# A nanobody against a Streptomyces DUF4097 protein

The binder covers a patch of beta strands and loops on a Streptomyces DUF4097 family beta strand repeat protein, where arginines lie among acidic and small polar residues. All structures and binding outcomes here come from computation, not measurement.

Target: MAAETSSGAIDLTPAAAQSVRAKTSNGSITVTVPKAHYRVSAETSNGDKHLGVVQDPAGRYRLDLTTSKGDITAKTA

Starting nanobody: QVQLQESGGGLVQAGGSLRLSCAAAGRTSSILWQGWFRQAPGKEREFVGTMNMRSGSIYYADSVKGRFIISRDNAKNTVYLQMNSLKPEDTAVYYCAAELIDSLSDGPYDYWGQGTQVTVSS

In silico complex, binder last:
Amino acid sequence: MAAETSSGAIDLTPAAAQSVRAKTSNGSITVTVPKAHYRVSAETSNGDKHLGVVQDPAGRYRLDLTTSKGDITAKTA
Amino acid sequence: QVQLQESGGGLVQAGGSLRLSCAAAGRTSSILWQGWFRQAPGKEREFVGTMNMRSGSIYYADSVKGRFIISRDNAKNTVYLQMNSLKPEDTAVYYCAAELIDSLSDGPYDYWGQGTQVTVSS
């Protein structure tokens, strides 16, 4: 699953565990994912990261979440 | 596409040290994760450690934490695995693996090297 905007928030709630890529420049990113092990790369220049998923660098699924201005939240459903 | 080449494997006595190198070529600026896995005969491939190439964060399997050190030389597009206090249980073929920033594939990393044998004698 992938979503990209230049501005505006991204809010994704995949129904099944899967890899997610979300990128914006001016907005927060929220992903709500099923419980699974995720390889998490989350980057923001001027925001906080709230990562409430099982982070596993050998995990089956990736979360690649990038913004410049805004918070990044990854949480389980 | 990325090509990975491991080097530095060999035979070493228990308690010794060895440094593996993984040189990357091709779309190296697009690599998000570059790390190490190993496979002993008759066993499943197991995670050893990896680096997030965007943030510089490094993660290790519990079995090697405190003994193995991952580092990089960006000018050479090379990631290293310094293996210290080696044990016979560390004997395996060691693979370098990489995942690109634009991958949407589930499962293991996208690109793999040929493997290098590490043998630790008791």

Numbering runs sequentially along each chain, without an antibody scheme. Mutations are always in the binder, and each candidate is built on and compared with the reference, the best design so far.

## CDR3 and the target's arginines

Do I to T at position 101 and Y to W at position 109 compromise binding? I101's backbone hydrogen-bonds to target R62, while Y109 rests on target R39 and hydrogen-bonds to target P57's backbone.

Prediction: No, the candidate roughly matches the reference, which stays. T101 only grazes the target, and bonds to target R62 shift among neighbors. W109 keeps tyrosine's contacts, probably because it too is an aromatic hydrogen-bond donor.

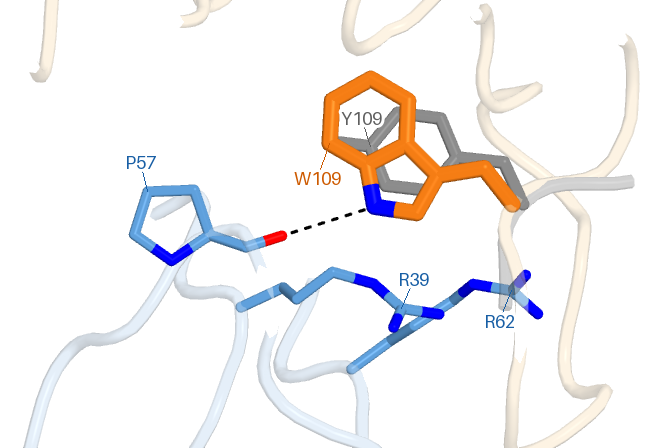
Y to W at position 109 near target R39, P57 and R62, with the old side chain gray, the new orange and target residues blue. Here and below, any dashes link polar atoms that lie close in one sampled model; some don't hold up in repeat predictions, and the text doesn't count them.

Is a candidate with S to N at position 103 and S to D at position 105 worth synthesizing? S103's backbone bonds to target R62; S105 brushes target S19 and R39.

Prediction: Likely yes; binding improves, and both mutations carry forward. N103 adds packing against target R62, which also gains bonds from D105's backbone and binder D110. Extra negative charge may suit this basic patch, though neither mutation is isolated.

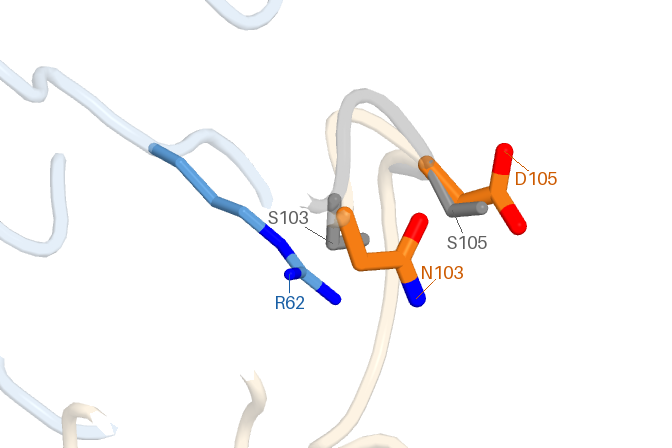
S to N at position 103 and S to D at position 105, with target R62.

Do I to K at position 101 and Y to F at position 109 improve or worsen binding? I101 now just skims target R21 and D64; Y109 contacts target R39 and P57.

Prediction: They worsen it. F109 still lies against target R39 but lacks the hydroxyl to bond with P57. K101 makes little contact and brings positive charge near arginines. Either could be responsible.

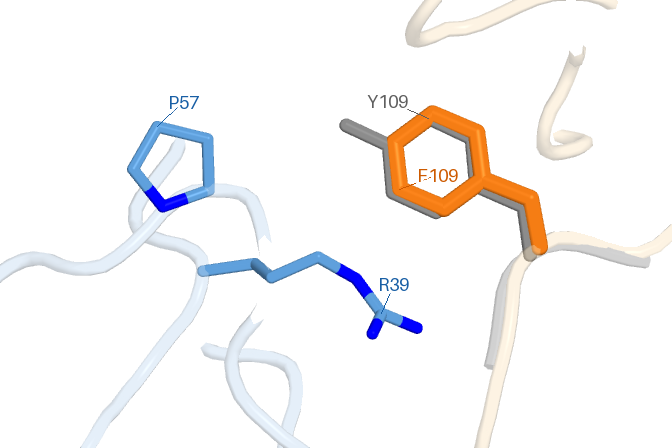
Y to F at position 109, with target R39 and P57.

With E to D at position 99 and D to G at position 106, would the nanobody be a better or a worse binder? E99 forms salt bridges with target R39 and R62. D106 hydrogen-bonds to target S19's side chain and backbone and leans on target Y61.

Prediction: Worse. D99 keeps the salt bridges, but G106 gives up aspartate's contacts, and binder D105 and G107 lose backbone bonds to the arginines. The missing side chain at 106 seems the likelier cause.

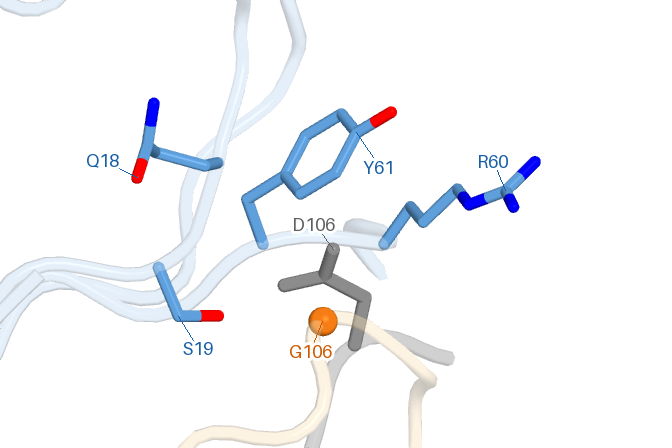
D to G at position 106, with target Q18, S19, R60 and Y61.

## CDR2 and CDR3 along the edges of the patch

Do S to N at position 55 and I to V at position 101 compromise binding? S55 hardly reaches target E43, and I101 makes only glancing contact.

Prediction: No, they improve it, and this becomes the reference. N55 lies against target E43 and hydrogen-bonds to it, while V101 has no lasting contact. The longer amide is a plausible cause, but V101 could help indirectly.

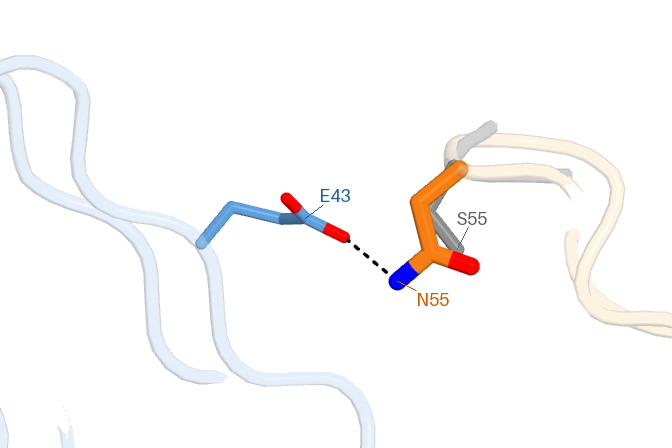
S to N at position 55, with target E43.

Is D to N at position 106 worth making? D106 holds target S19 and Y61.

Prediction: No, it probably binds far worse, and the model finds no reliable arrangement of the complex. Asparagine is nearly the same size, which suggests that the carboxylate's charge or hydrogen-bond acceptors matter here.

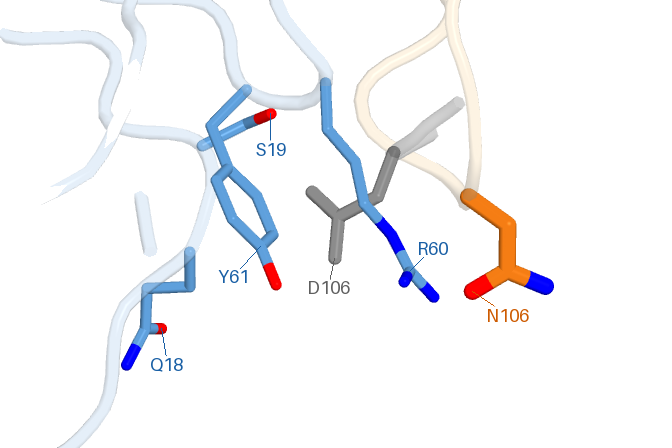
D to N at position 106, with target Q18, S19, R60 and Y61.

Do N to R at position 52 and L to Q at position 104 help or hurt? N52 hydrogen-bonds to target S41; L104 nestles against target S19 and R21.

Prediction: They hurt greatly, leaving the binder's placement uncertain. Arginine may crowd a short polar contact, or glutamine may replace useful hydrophobic surface; the effects cannot be separated.

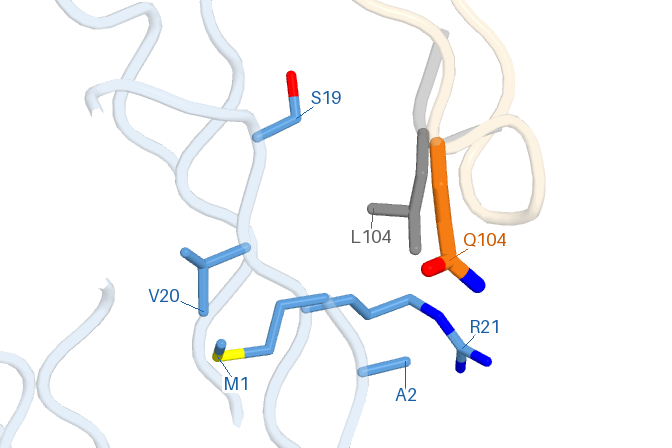
L to Q at position 104, with target M1, A2, S19, V20 and R21.

Would a candidate with L to F at position 104 and D to G at position 106 bind better or worse? Both original residues touch target S19, with L104 also against target R21 and D106 against Y61.

Prediction: Much worse, with no dependable binding geometry. Every candidate lacking D106 has fallen behind, so this says little about phenylalanine itself.

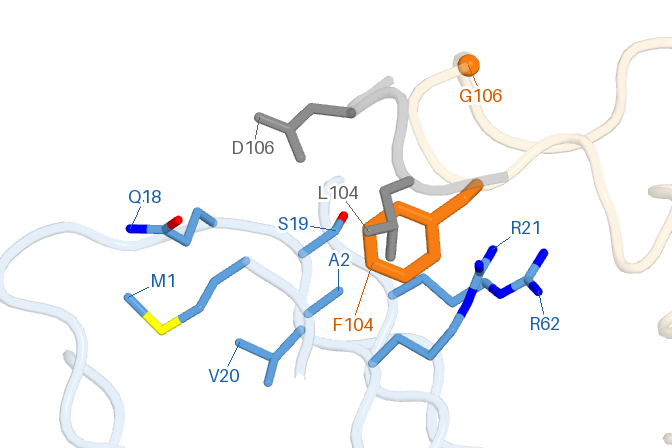
L to F at position 104 and D to G at position 106, with target M1, A2, Q18, S19, V20, R21 and R62.

Does N to Y at position 55 compromise binding? N55 touches and hydrogen-bonds to target E43.

Prediction: Yes, severely. Y55 still touches target E43 but loses the bond, and binder L104 slips off target S19. Serine also lacked that bond, so the ring's bulk may add to the cost.

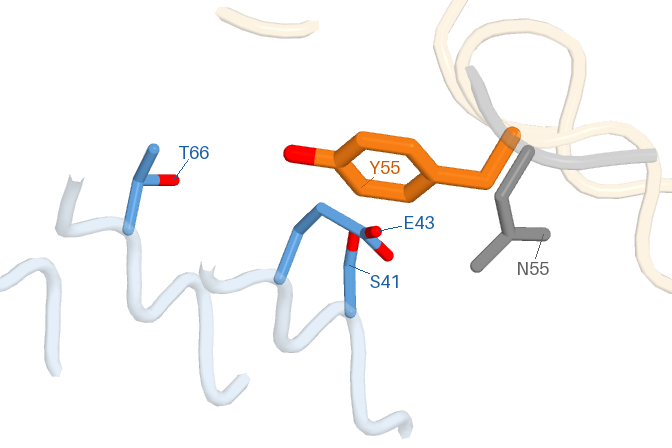
N to Y at position 55, with target S41, E43 and T66.

## CDR1 against the strands

Is L to Y at position 32 worth synthesizing? L32 sits against target S41.

Prediction: No, binding looks far worse, and no convincing complex emerges. Either the larger ring or its polar hydroxyl may fit poorly.

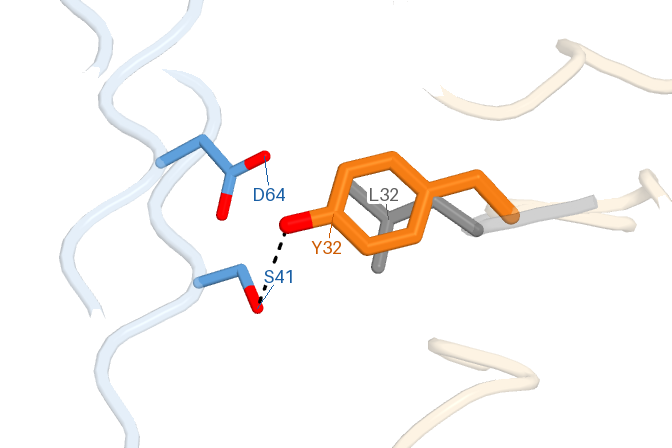
L to Y at position 32, with target S41 and D64.

Does L to F at position 32, the same contact with target S41, improve or worsen binding?

Prediction: It worsens it sharply, again without a trustworthy placement. Phenylalanine has no hydroxyl, so ring size or shape is the likely problem for both aromatics.

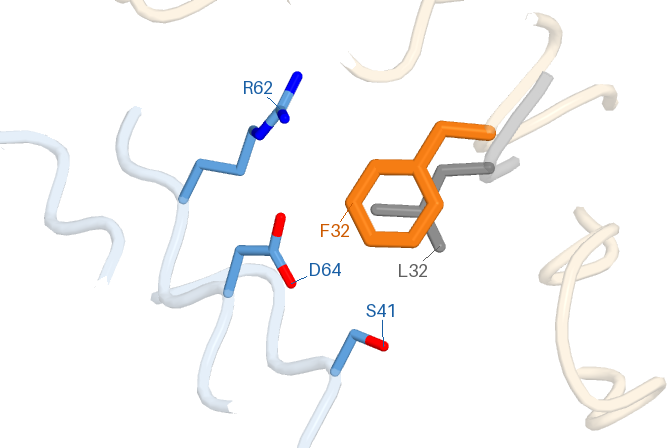
L to F at position 32, with target S41, R62 and D64.

## Charged and polar contacts across the strands

Would R to K at position 54 and D to S at position 105 tighten or loosen the nanobody's hold on the target? R54 lies along target E43, forms a salt bridge with D64 and hydrogen-bonds to T66. D105's backbone bonds to target R62.

Prediction: They loosen it. K54 scarcely reaches target D64 and T66, suggesting that lysine cannot replace arginine's broad guanidinium group. S105 keeps the backbone bond, but its lost charge may also count.

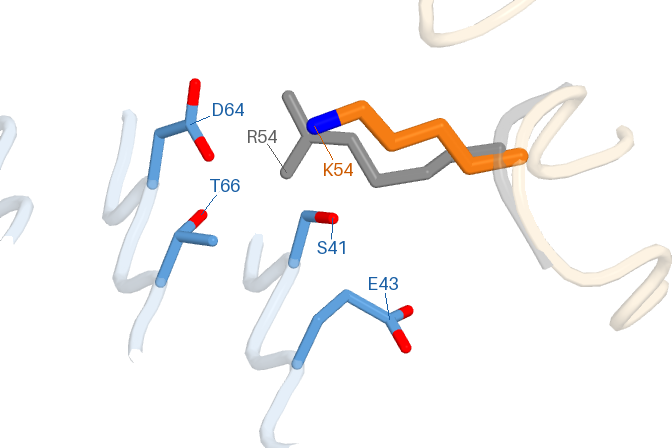
R to K at position 54, with target S41, E43, D64 and T66.

Do R to K at position 54 and E to M at position 99 compromise binding? R54 pairs with target D64, and E99 with target R39 and R62.

Prediction: Yes, heavily, and the complex cannot be modelled with confidence. Neutral methionine cannot form salt bridges, which probably compounds any cost of lysine.

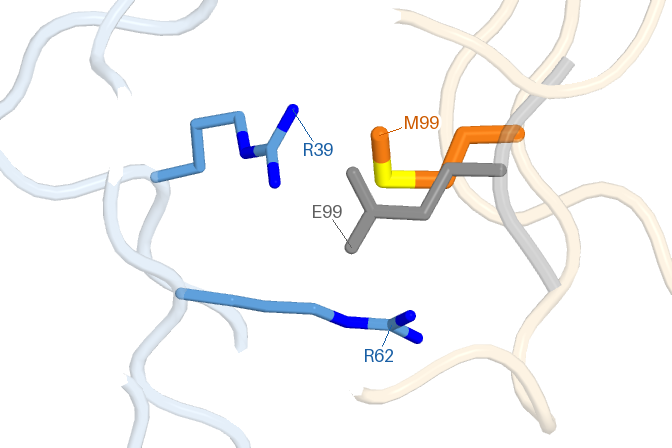
E to M at position 99, with target R39 and R62.

Are N to M at position 103 and G to V at position 107 worth making? N103 contacts target R62, while G107's backbone hydrogen-bonds to target R39 and R60.

Prediction: No, binding is likely far worse, with no clear docked position. Branched valine may disrupt the close backbone approach that glycine allows, though methionine could share the blame.

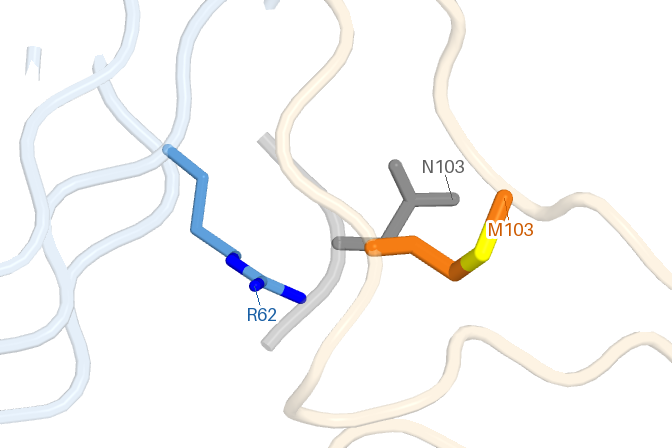
N to M at position 103, with target R62.

Does N to D at position 103 improve or worsen binding? N103 rests against target R62 and bonds to it through its backbone.

Prediction: It worsens it. D103 keeps the backbone bond but loses the packing and gains no salt bridge. The binder's loop already carries E99, D105, D106 and D110, so another acid may cause repulsion.

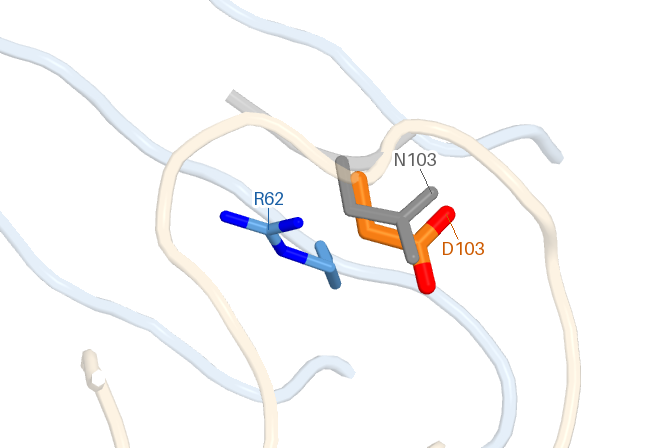
N to D at position 103, with target R62.

Would E to D at position 99 alone leave the nanobody better or worse at holding the target? E99 bridges target R39 and R62 and also presses against R62.

Prediction: Better, and the mutation is kept. D99 retains the salt bridges without that packing, and binder D106 now also rests on target R60. The shorter acid may let the loop settle closer. This further implicates G106 in the earlier pairing, although the reference has since changed.

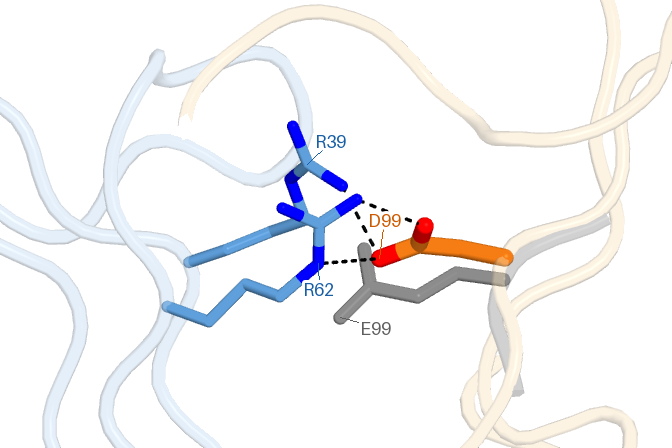
E to D at position 99, with target R39 and R62.

## The whole interface

The best design carries N55, D99, V101, N103 and D105. It is predicted to bind far better than the start, with moderate confidence in its modelled interface.

Final nanobody: QVQLQESGGGLVQAGGSLRLSCAAAGRTSSILWQGWFRQAPGKEREFVGTMNMRNGSIYYADSVKGRFIISRDNAKNTVYLQMNSLKPEDTAVYYCAADLVDNLDDGPYDYWGQGTQVTVSS

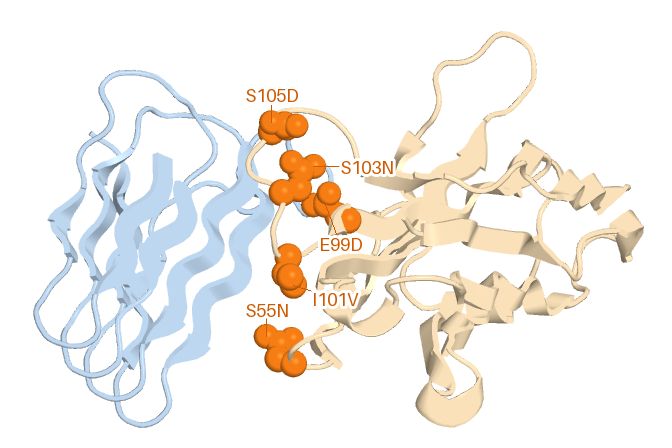
The final complex, with the target pale blue, the binder pale orange and side chains that differ from the start as orange spheres.

The predictions favor well-placed acids in the binder's CDR3: D99 between target R39 and R62, and above all D106 at target S19. They favor neutral N103 against target R62, compact L32 at target S41, and N55 at target E43.

Evidence from paired mutations, which is less certain, supports binder R54 at target D64, D105 near target R62, G107 for backbone bonding and an aromatic donor at 109. Binder N52 and L104 also contact the target but are never tested alone, while 101 contributes little directly.

The predictions argue against aromatic rings at 32, tyrosine at 55, aspartate at 103 and removing the acid at 106.